Researcher: An arginine on one of the target's helices meets both a strand and the loops of the starting minibinder. The target is a toll/interleukin-1 receptor domain-containing protein from Lacrimispora indolis.

Target sequence: MMANNMIINSGVINGNVIQKSAAGTPLTAEKESQKTGGGISSKYKYDVGISYASEQERYVTRVAKILEKENLRVFFAPNREEEFLGRDMITEFYDIYRYESMFVACFVSRDYLDKDITMHEAKTAMLREKEEKRNCLIPVYFGGSRLKELDPDIHFLDADRLREVEVAEKIKIIIHSFEKRNR

Starting binder: ENLIADVNDDLLIIVSKNEENGNIKMHIYYGDDNILVYKKGGQWYMIDKSSPDKEVKELDEDEFNDVVDYIRDKLKDFPEAFELILEMLQ

The two are predicted to dock like this:
């Protein structure tokens, strides 16, 4: 299958290419240098891994692009619909959500709740919360949808009320606050 | 390899290419339109994902050129983005 990678093209106004190789996403040395001050972020390949249903790809792509422009290490796999024809995606991305992302942002819609692959990703992040004894899953809800497994007191982001830039800013704040507390 | 052309609020084009087999996926989001155009096994296909039946259409060369013309028109103010997309579709 085509590797889901992000490549930033310097010659294209507002254009971006997402590149992720099967052996690991190429990260610029400068981006990792900015994050490798010996803190908690060095334990993870990504600051945030994006989990979403393809029906919300337009919204999610814009959030991921903004986070990348903010120099966060983002896992985002665009064009997932052909990959849904097979069930191999659960195995391919498991490590990203289970181990490699400091946070997992789950963009939860009715579509998300109806799919085994996306729900497996959310449950993987919930397992991490128990193991690491911290909030790891950042829920972003569409259309009144909710993850029943989460404590209703957990802070969530409302995609029906927030624009993409506002969701990205709040995710950035969550990540930076955690990094600050765990230097 | 992926290319995201997010040039205004109405238009988002995402192109993914598998360099090992040459398969290509291109999502075109324009207003309420959601069109998937993909190449598999050397053949181009199109799905209008906003349509309830989501019928897969095989594209001949002229029909594929119509898709390229459609993209050229939507990106007329952003010719560098169009050229990068066209390059990936090769």
């Amino acid at each position: 299958m085509m590797a889901n990678n992000m490549i930033i093209n310097s010659g294209v106004i507002n254009g971006n290419v997402i590149q992720k190789s099967a052996a690991g996403t190429p990260l610029t040395a400068e981006k990792e240098s900015q994050k490798t001050g010996g803190g908690i972020s060095s334990k993870y390949k990504y600051d945030v891994g994006i989990s979403y249903a393809s029906e919300q790809e337009r919204y999610v792509t814009r959030v991921a692009k903004i986070l990348e422009k903010e120099n966060l290490r983002v896992f985002f796999a665009p064009n997932r619909e052909e990959e849904f024809l097979g069930r191999d995606m659960i195995t391919e991305f498991y490590d990203i959500y289970r181990y490699e992302s400091m946070f997992v942002a789950c963009f939860v819609s009715r579509d998300y709740l109806d799919k085994d692959i996306t729900m497996h990703e959310a449950k993987t992040a919930m397992l991490r919360e128990k193991e690491e004894k911290r909030n790891c899953l950042i829920p972003v809800y569409f259309g009144g949808s909710r993850l029943k497994e989460l404590d209703p007191d957990i802070h969530f982001l409302d995609a029906d009320r927030l624009r993409e830039v506002e969701v990205a800013e709040k995710i950035k704040i969550i990540i930076h606050s955690f990094e600050k507390r765990n230097r | 390899e992926n290319l995201i052309a997010d040039v205004n609020d109405d238009l988002l084009i995402i192109v993914s290419k598998n360099e090992e087999n040459g398969n290509i996926k291109m999502h075109i989001y324009y207003g309420d339109d959601n069109i998937l155009v993909y190449k598999k096994g050397g053949q181009w296909y199109m799905i209008d994902k906003s349509s309830p039946d989501k019928e897969v259409k095989e594209l001949d060369e002229d029909e594929f050129n119509d898709v390229v013309d459609y993209i050229r028109d939507k990106l007329k103010d952003f010719p560098e983005a169009f050229e990068l997309i066209l390059e990936m579709l090769q």

How do they fit together?

Modeller: All structures and outcomes here are computed, not measured, and real binding may differ. That arginine, target Arg58, lies against binder Leu12 and Tyr29 and hydrogen-bonds to loop backbone. Binder Asp6 forms salt bridges with target Arg62 and Lys65, while binder Ile4, Leu12 and Ile14 cover target Thr61. Each variant comes from the parent sequence, meaning the best design so far.

Researcher: What do F78H and E87S do?

Modeller: The modelled interface is about as good as before, so neither is kept. Binder loop residue 78 gains a hydrogen bond to target Asn14 as the pose shifts, without evident benefit. Position 87, in the binder's second helix, makes no lasting contact either way.

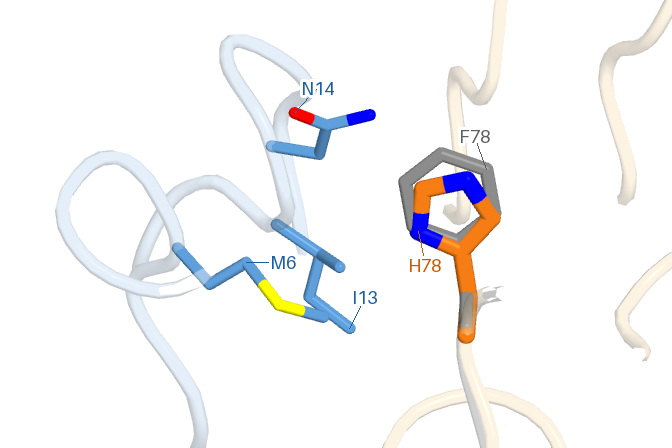
F78H is shown near target Met6, Ile13 and Asn14, with the old side chain gray, the new one orange and target residues blue. The close-ups each come from a single predicted structure, whose polar contacts are dashed; the text goes by what most predictions agree on, which may be fewer bonds.

Researcher: And L3V, N8H and K49E?

Modeller: They are predicted to destabilize the complex and are dropped. No reliable pose emerges. In the parent sequence, loop residue Lys49 pairs with target Glu81, so glutamate could turn attraction into repulsion, though the two first-strand edits may contribute.

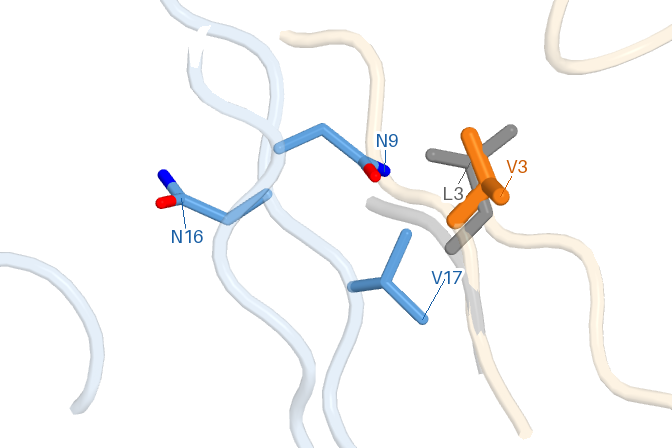
L3V is shown with target Asn9, Asn16 and Val17.

Researcher: What about I14V with H27K?

Modeller: The modelled interface deteriorates, and the parent sequence stays. Its second-strand Ile14 rests against target Glu57, Thr61 and Pro78, and its third-strand His27 hydrogen-bonds to target Glu57 and Asn79. Valine may fill the space less well, but the variant's placement is too uncertain to tell.

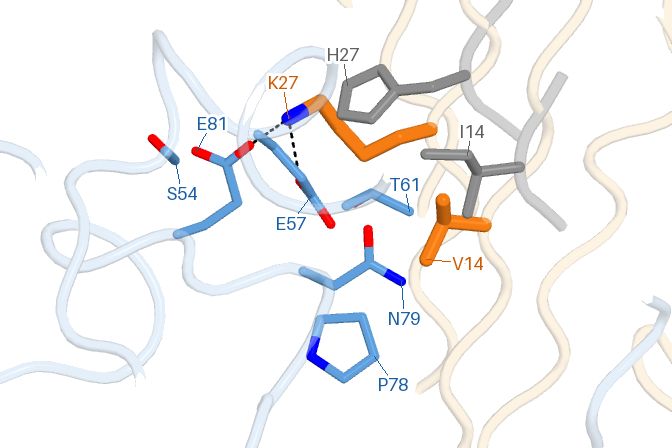
H27K and I14V appear with target Glu57, Thr61, Pro78 and Asn79.

Researcher: How do L12D and G31I fare?

Modeller: This pair is predicted to destabilize the complex and is discarded. Binder Leu12 had covered target Arg58 and Thr61, and the backbone of binder Gly31 had bonded to that arginine. Aspartate removes nonpolar surface and isoleucine may strain the loop, although no dependable pose supports either inference.

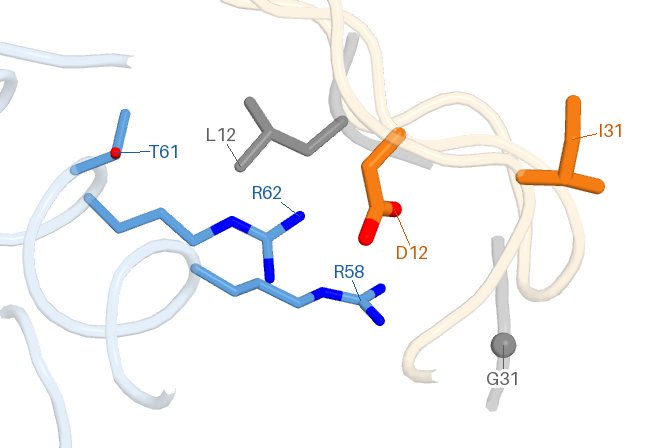
L12D and G31I are drawn with target Arg58, Thr61 and Arg62.

Researcher: What follows from E1W, N2G and L11Q?

Modeller: The modelled interface deteriorates, so none carries forward. The binder's position becomes uncertain. Of the original residues, only Asn2 made substantial contact, with target Pro78. Glycine removes that side chain and may loosen the first strand.

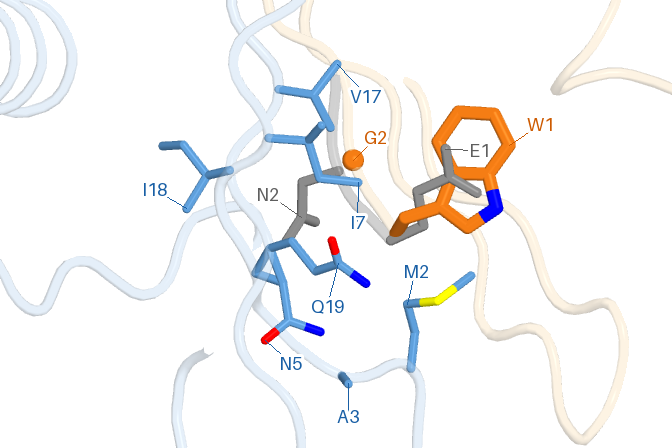
N2G and E1W are shown with target Val17, Ile18 and Gln19.

Researcher: And E1I, N8S and E80Q?

Modeller: Together they are predicted to stabilize the complex, and this becomes the parent sequence. The pose shifts, with binder Ile1 grazing target Lys20 and binder Gln80 brushing target Val17 instead of Gly11. Binder Ser8 preserves a backbone hydrogen bond to target Arg62. These small differences don't explain the gain.

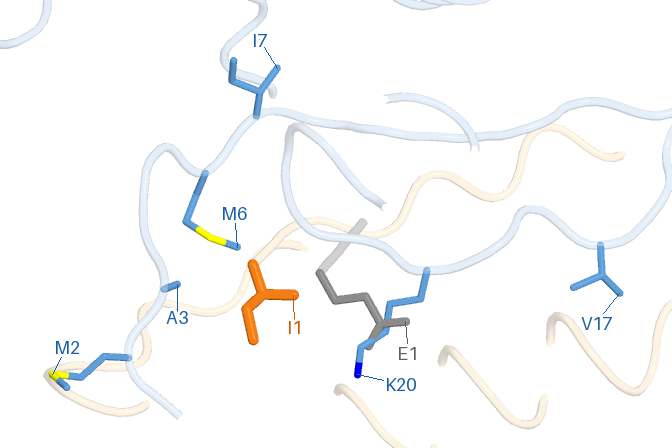
E1I appears with target Met2, Val17 and Lys20.

Researcher: What happens with D6A, V15A and Y38R?

Modeller: The modelled interface deteriorates sharply, and the edits are dropped. There is no trustworthy pose, but alanine cannot make binder Asp6's salt bridges to target Arg62 and Lys65. Replacing binder Tyr38, which lay against target Phe84, may add to the cost.

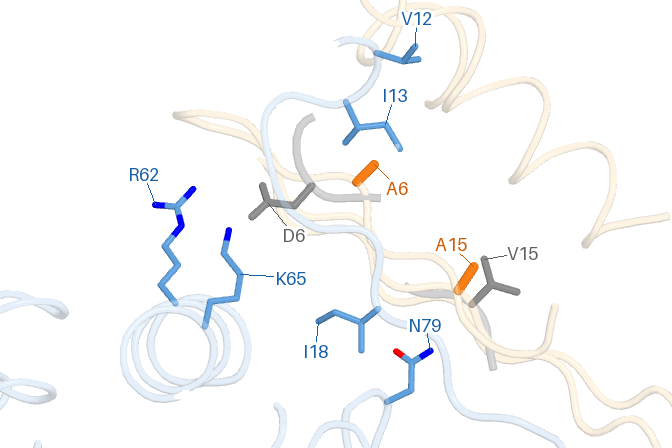
D6A and V15A are drawn with target Arg62, Lys65 and Asn79.

Researcher: How about I4T, D10Q and K25I?

Modeller: They are predicted to destabilize the complex greatly, so the parent sequence stands. Its Ile4 sits against target Ile18 and Thr61, its Asp10 backbone bonds to target Arg58, and its Lys25 hydrogen-bonds to target Asn79. Threonine offers less nonpolar surface and isoleucine lacks lysine's amine, but without a settled pose the cause remains open.

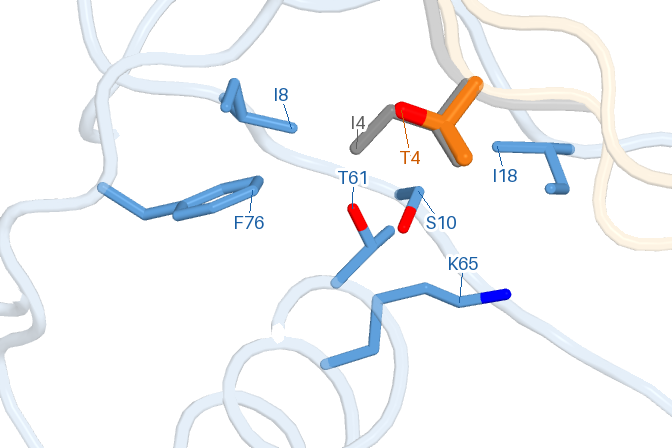
I4T is shown among target Ile18, Thr61 and Phe76.

Researcher: What do N2Y and H27R do?

Modeller: The modelled interface improves greatly, and both join the parent sequence. In a shifted pose, binder Tyr2 reaches target Phe76 as well as Pro78. Binder Arg27 trades histidine's hydrogen bonds for salt bridges with target Glu57 and Glu81, plus a bond to the backbone of target Arg80. A ring plausibly suits the nonpolar patch and a long cation the acidic pair, though their shares can't be separated.

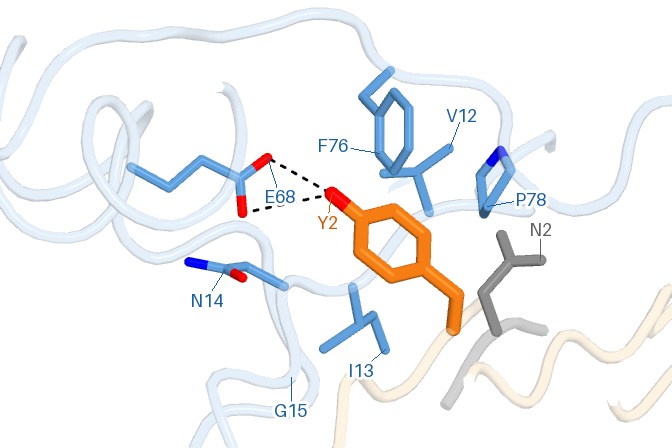
N2Y appears with target Glu68, Phe76 and Pro78.

Researcher: And L12E, V15Y and Q80Y?

Modeller: These are predicted to destabilize the complex severely and aren't kept. Binder Glu12 gains a salt bridge to target Arg58, and binder Tyr80 meets target Ile8. However, leucine's packing disappears, the pose moves, and binder Asp6 loses its salt bridge to target Arg62.

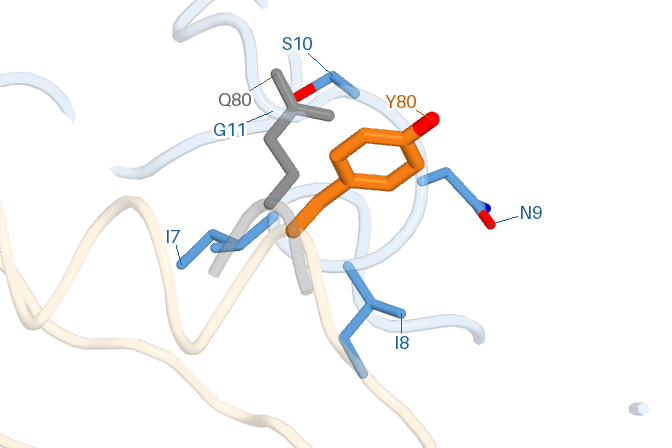
Q80Y is drawn with target Ile7, Ile8 and Asn9.

Researcher: What if L12E comes with Q80G?

Modeller: Again the modelled interface deteriorates sharply, leaving the parent sequence in place. Binder Glu12 makes the same salt bridge and Asp6 suffers the same loss, while position 80 has no stable contact before or after. The shared L12E is the likely cause, suggesting that a charge pair cannot replace packing against target Arg58 and Thr61.

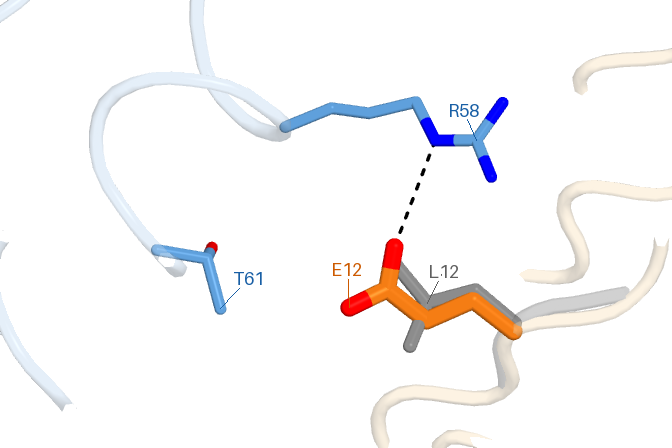
L12E is shown beside target Arg58 and Thr61.

Researcher: How do D6W and D9I turn out?

Modeller: They are predicted to destabilize the complex strongly and are discarded. The binder can't be placed reliably. Binder Asp9 had contacted target Arg58 through its backbone, whereas Asp6 used its charge. Tryptophan, like alanine, removes that charge, which suggests it matters, although neither edit occurs alone.

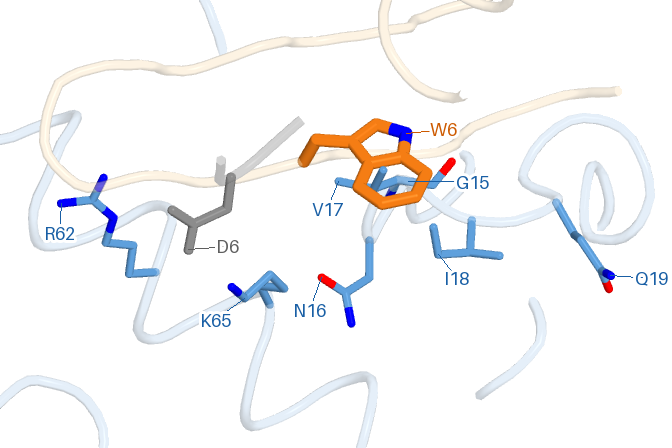
D6W appears with target Asn16, Arg62 and Lys65.

Researcher: What about I1G with F78I?

Modeller: The modelled interface improves, making this the parent sequence. Neither position had a consistent contact. Now binder Gly1 lightly meets target Lys20, Ser21 and Ala22, and binder Ile78 skims target Asn14 and Val17. The backbone of binder Asp9 switches from target Arg58 to Arg62. Glycine may give the strand's tip room to settle, but such faint contacts leave the reason unclear.

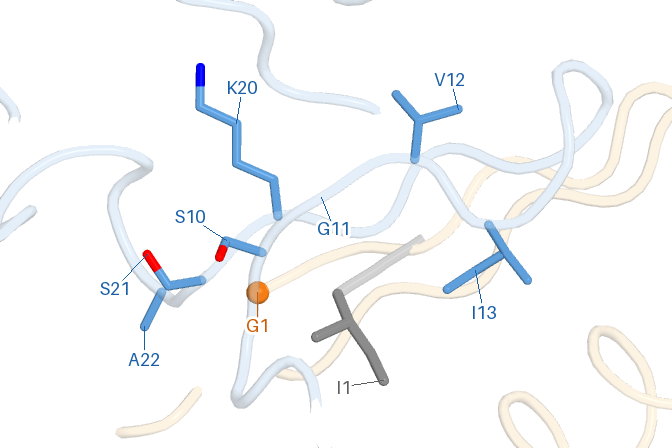
I1G is drawn with target Lys20, Ser21 and Ala22.

Researcher: And S8T with E87S?

Modeller: The modelled interface holds roughly level, so the parent sequence stays. Binder Thr8 retains the backbone bond to target Arg62. Binder position 87 loses its hydrogen bond and packing with target Asn5, which therefore seem dispensable.

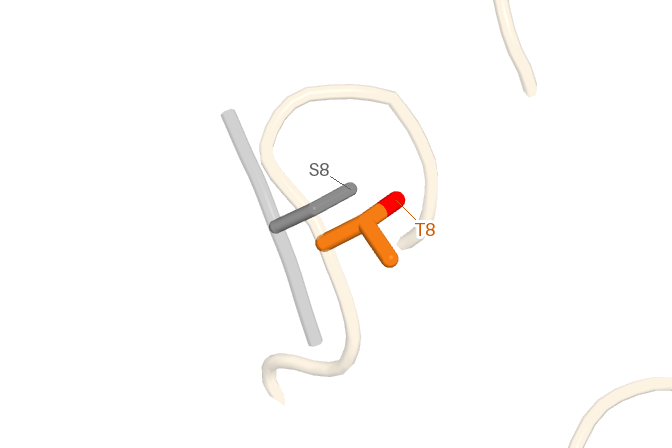
S8T is shown with no target residue near enough to draw.

Researcher: What do Y2N and R27K do?

Modeller: They are predicted to destabilize the complex greatly, and neither is kept. Binder Lys27 still pairs with target Glu57 and Glu81. Binder Asn2 still touches target Pro78, but loses tyrosine's contacts with target Lys20, Phe76 and Glu68, and its backbone bond moves from target Lys20 to Ser21. Binder Leu3 also leaves target Val17 and Gln19, and binder Asp6 loses its backbone pairing with target Asn16. This points to tyrosine holding the first strand in place, though R27K may contribute.

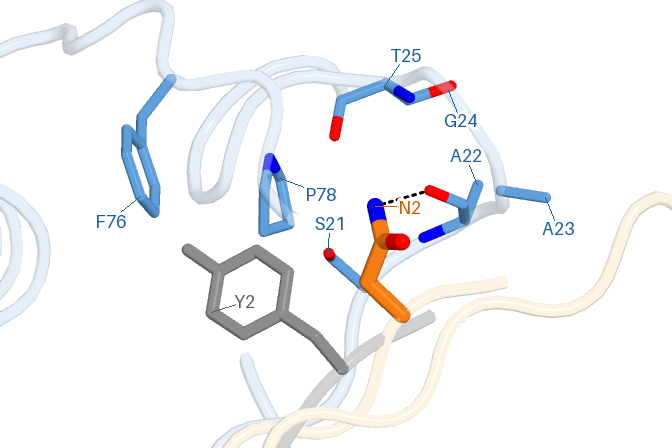
Y2N appears with target Ser21, Phe76 and Pro78.

Researcher: Which design comes out best overall?

Modeller: The one carrying E1G, N2Y, N8S, H27R, F78I and E80Q. Its modelled interface improves greatly on the start and is predicted with confidence.

Its sequence is: GYLIADVSDDLLIIVSKNEENGNIKMRIYYGDDNILVYKKGGQWYMIDKSSPDKEVKELDEDEFNDVVDYIRDKLKDIPQAFELILEMLQ

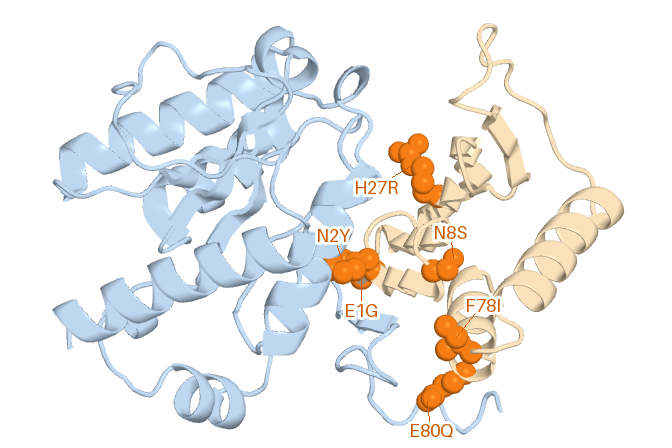
The whole final complex shows the target in pale blue, the binder in pale orange and side chains that differ from the start as orange spheres.

Researcher: So what does this target want from a binder?

Modeller: The predictions favor a first strand whose positions 2, 4 and 6 pair backbone to backbone with target Lys20, Ile18 and Asn16. They favor tyrosine at binder position 2 against target Phe76 and Pro78, and sizeable aliphatic side chains at binder positions 4, 12 and 14 around target Thr61.

Charges flank that core, with binder Asp6 facing target Arg62 and Lys65, and binder Arg27 facing target Glu57 and Glu81. Binder Lys25 hydrogen-bonds to target Asn79, and binder loop backbone holds target Arg58.

Since the edits come in groups, each preference is an inference. Still, the predictions argue against an acid at binder position 12, losing the acid at 6, or shrinking 2, 4 or 14. Even beside target Arg58, they favor nonpolar packing over an added salt bridge.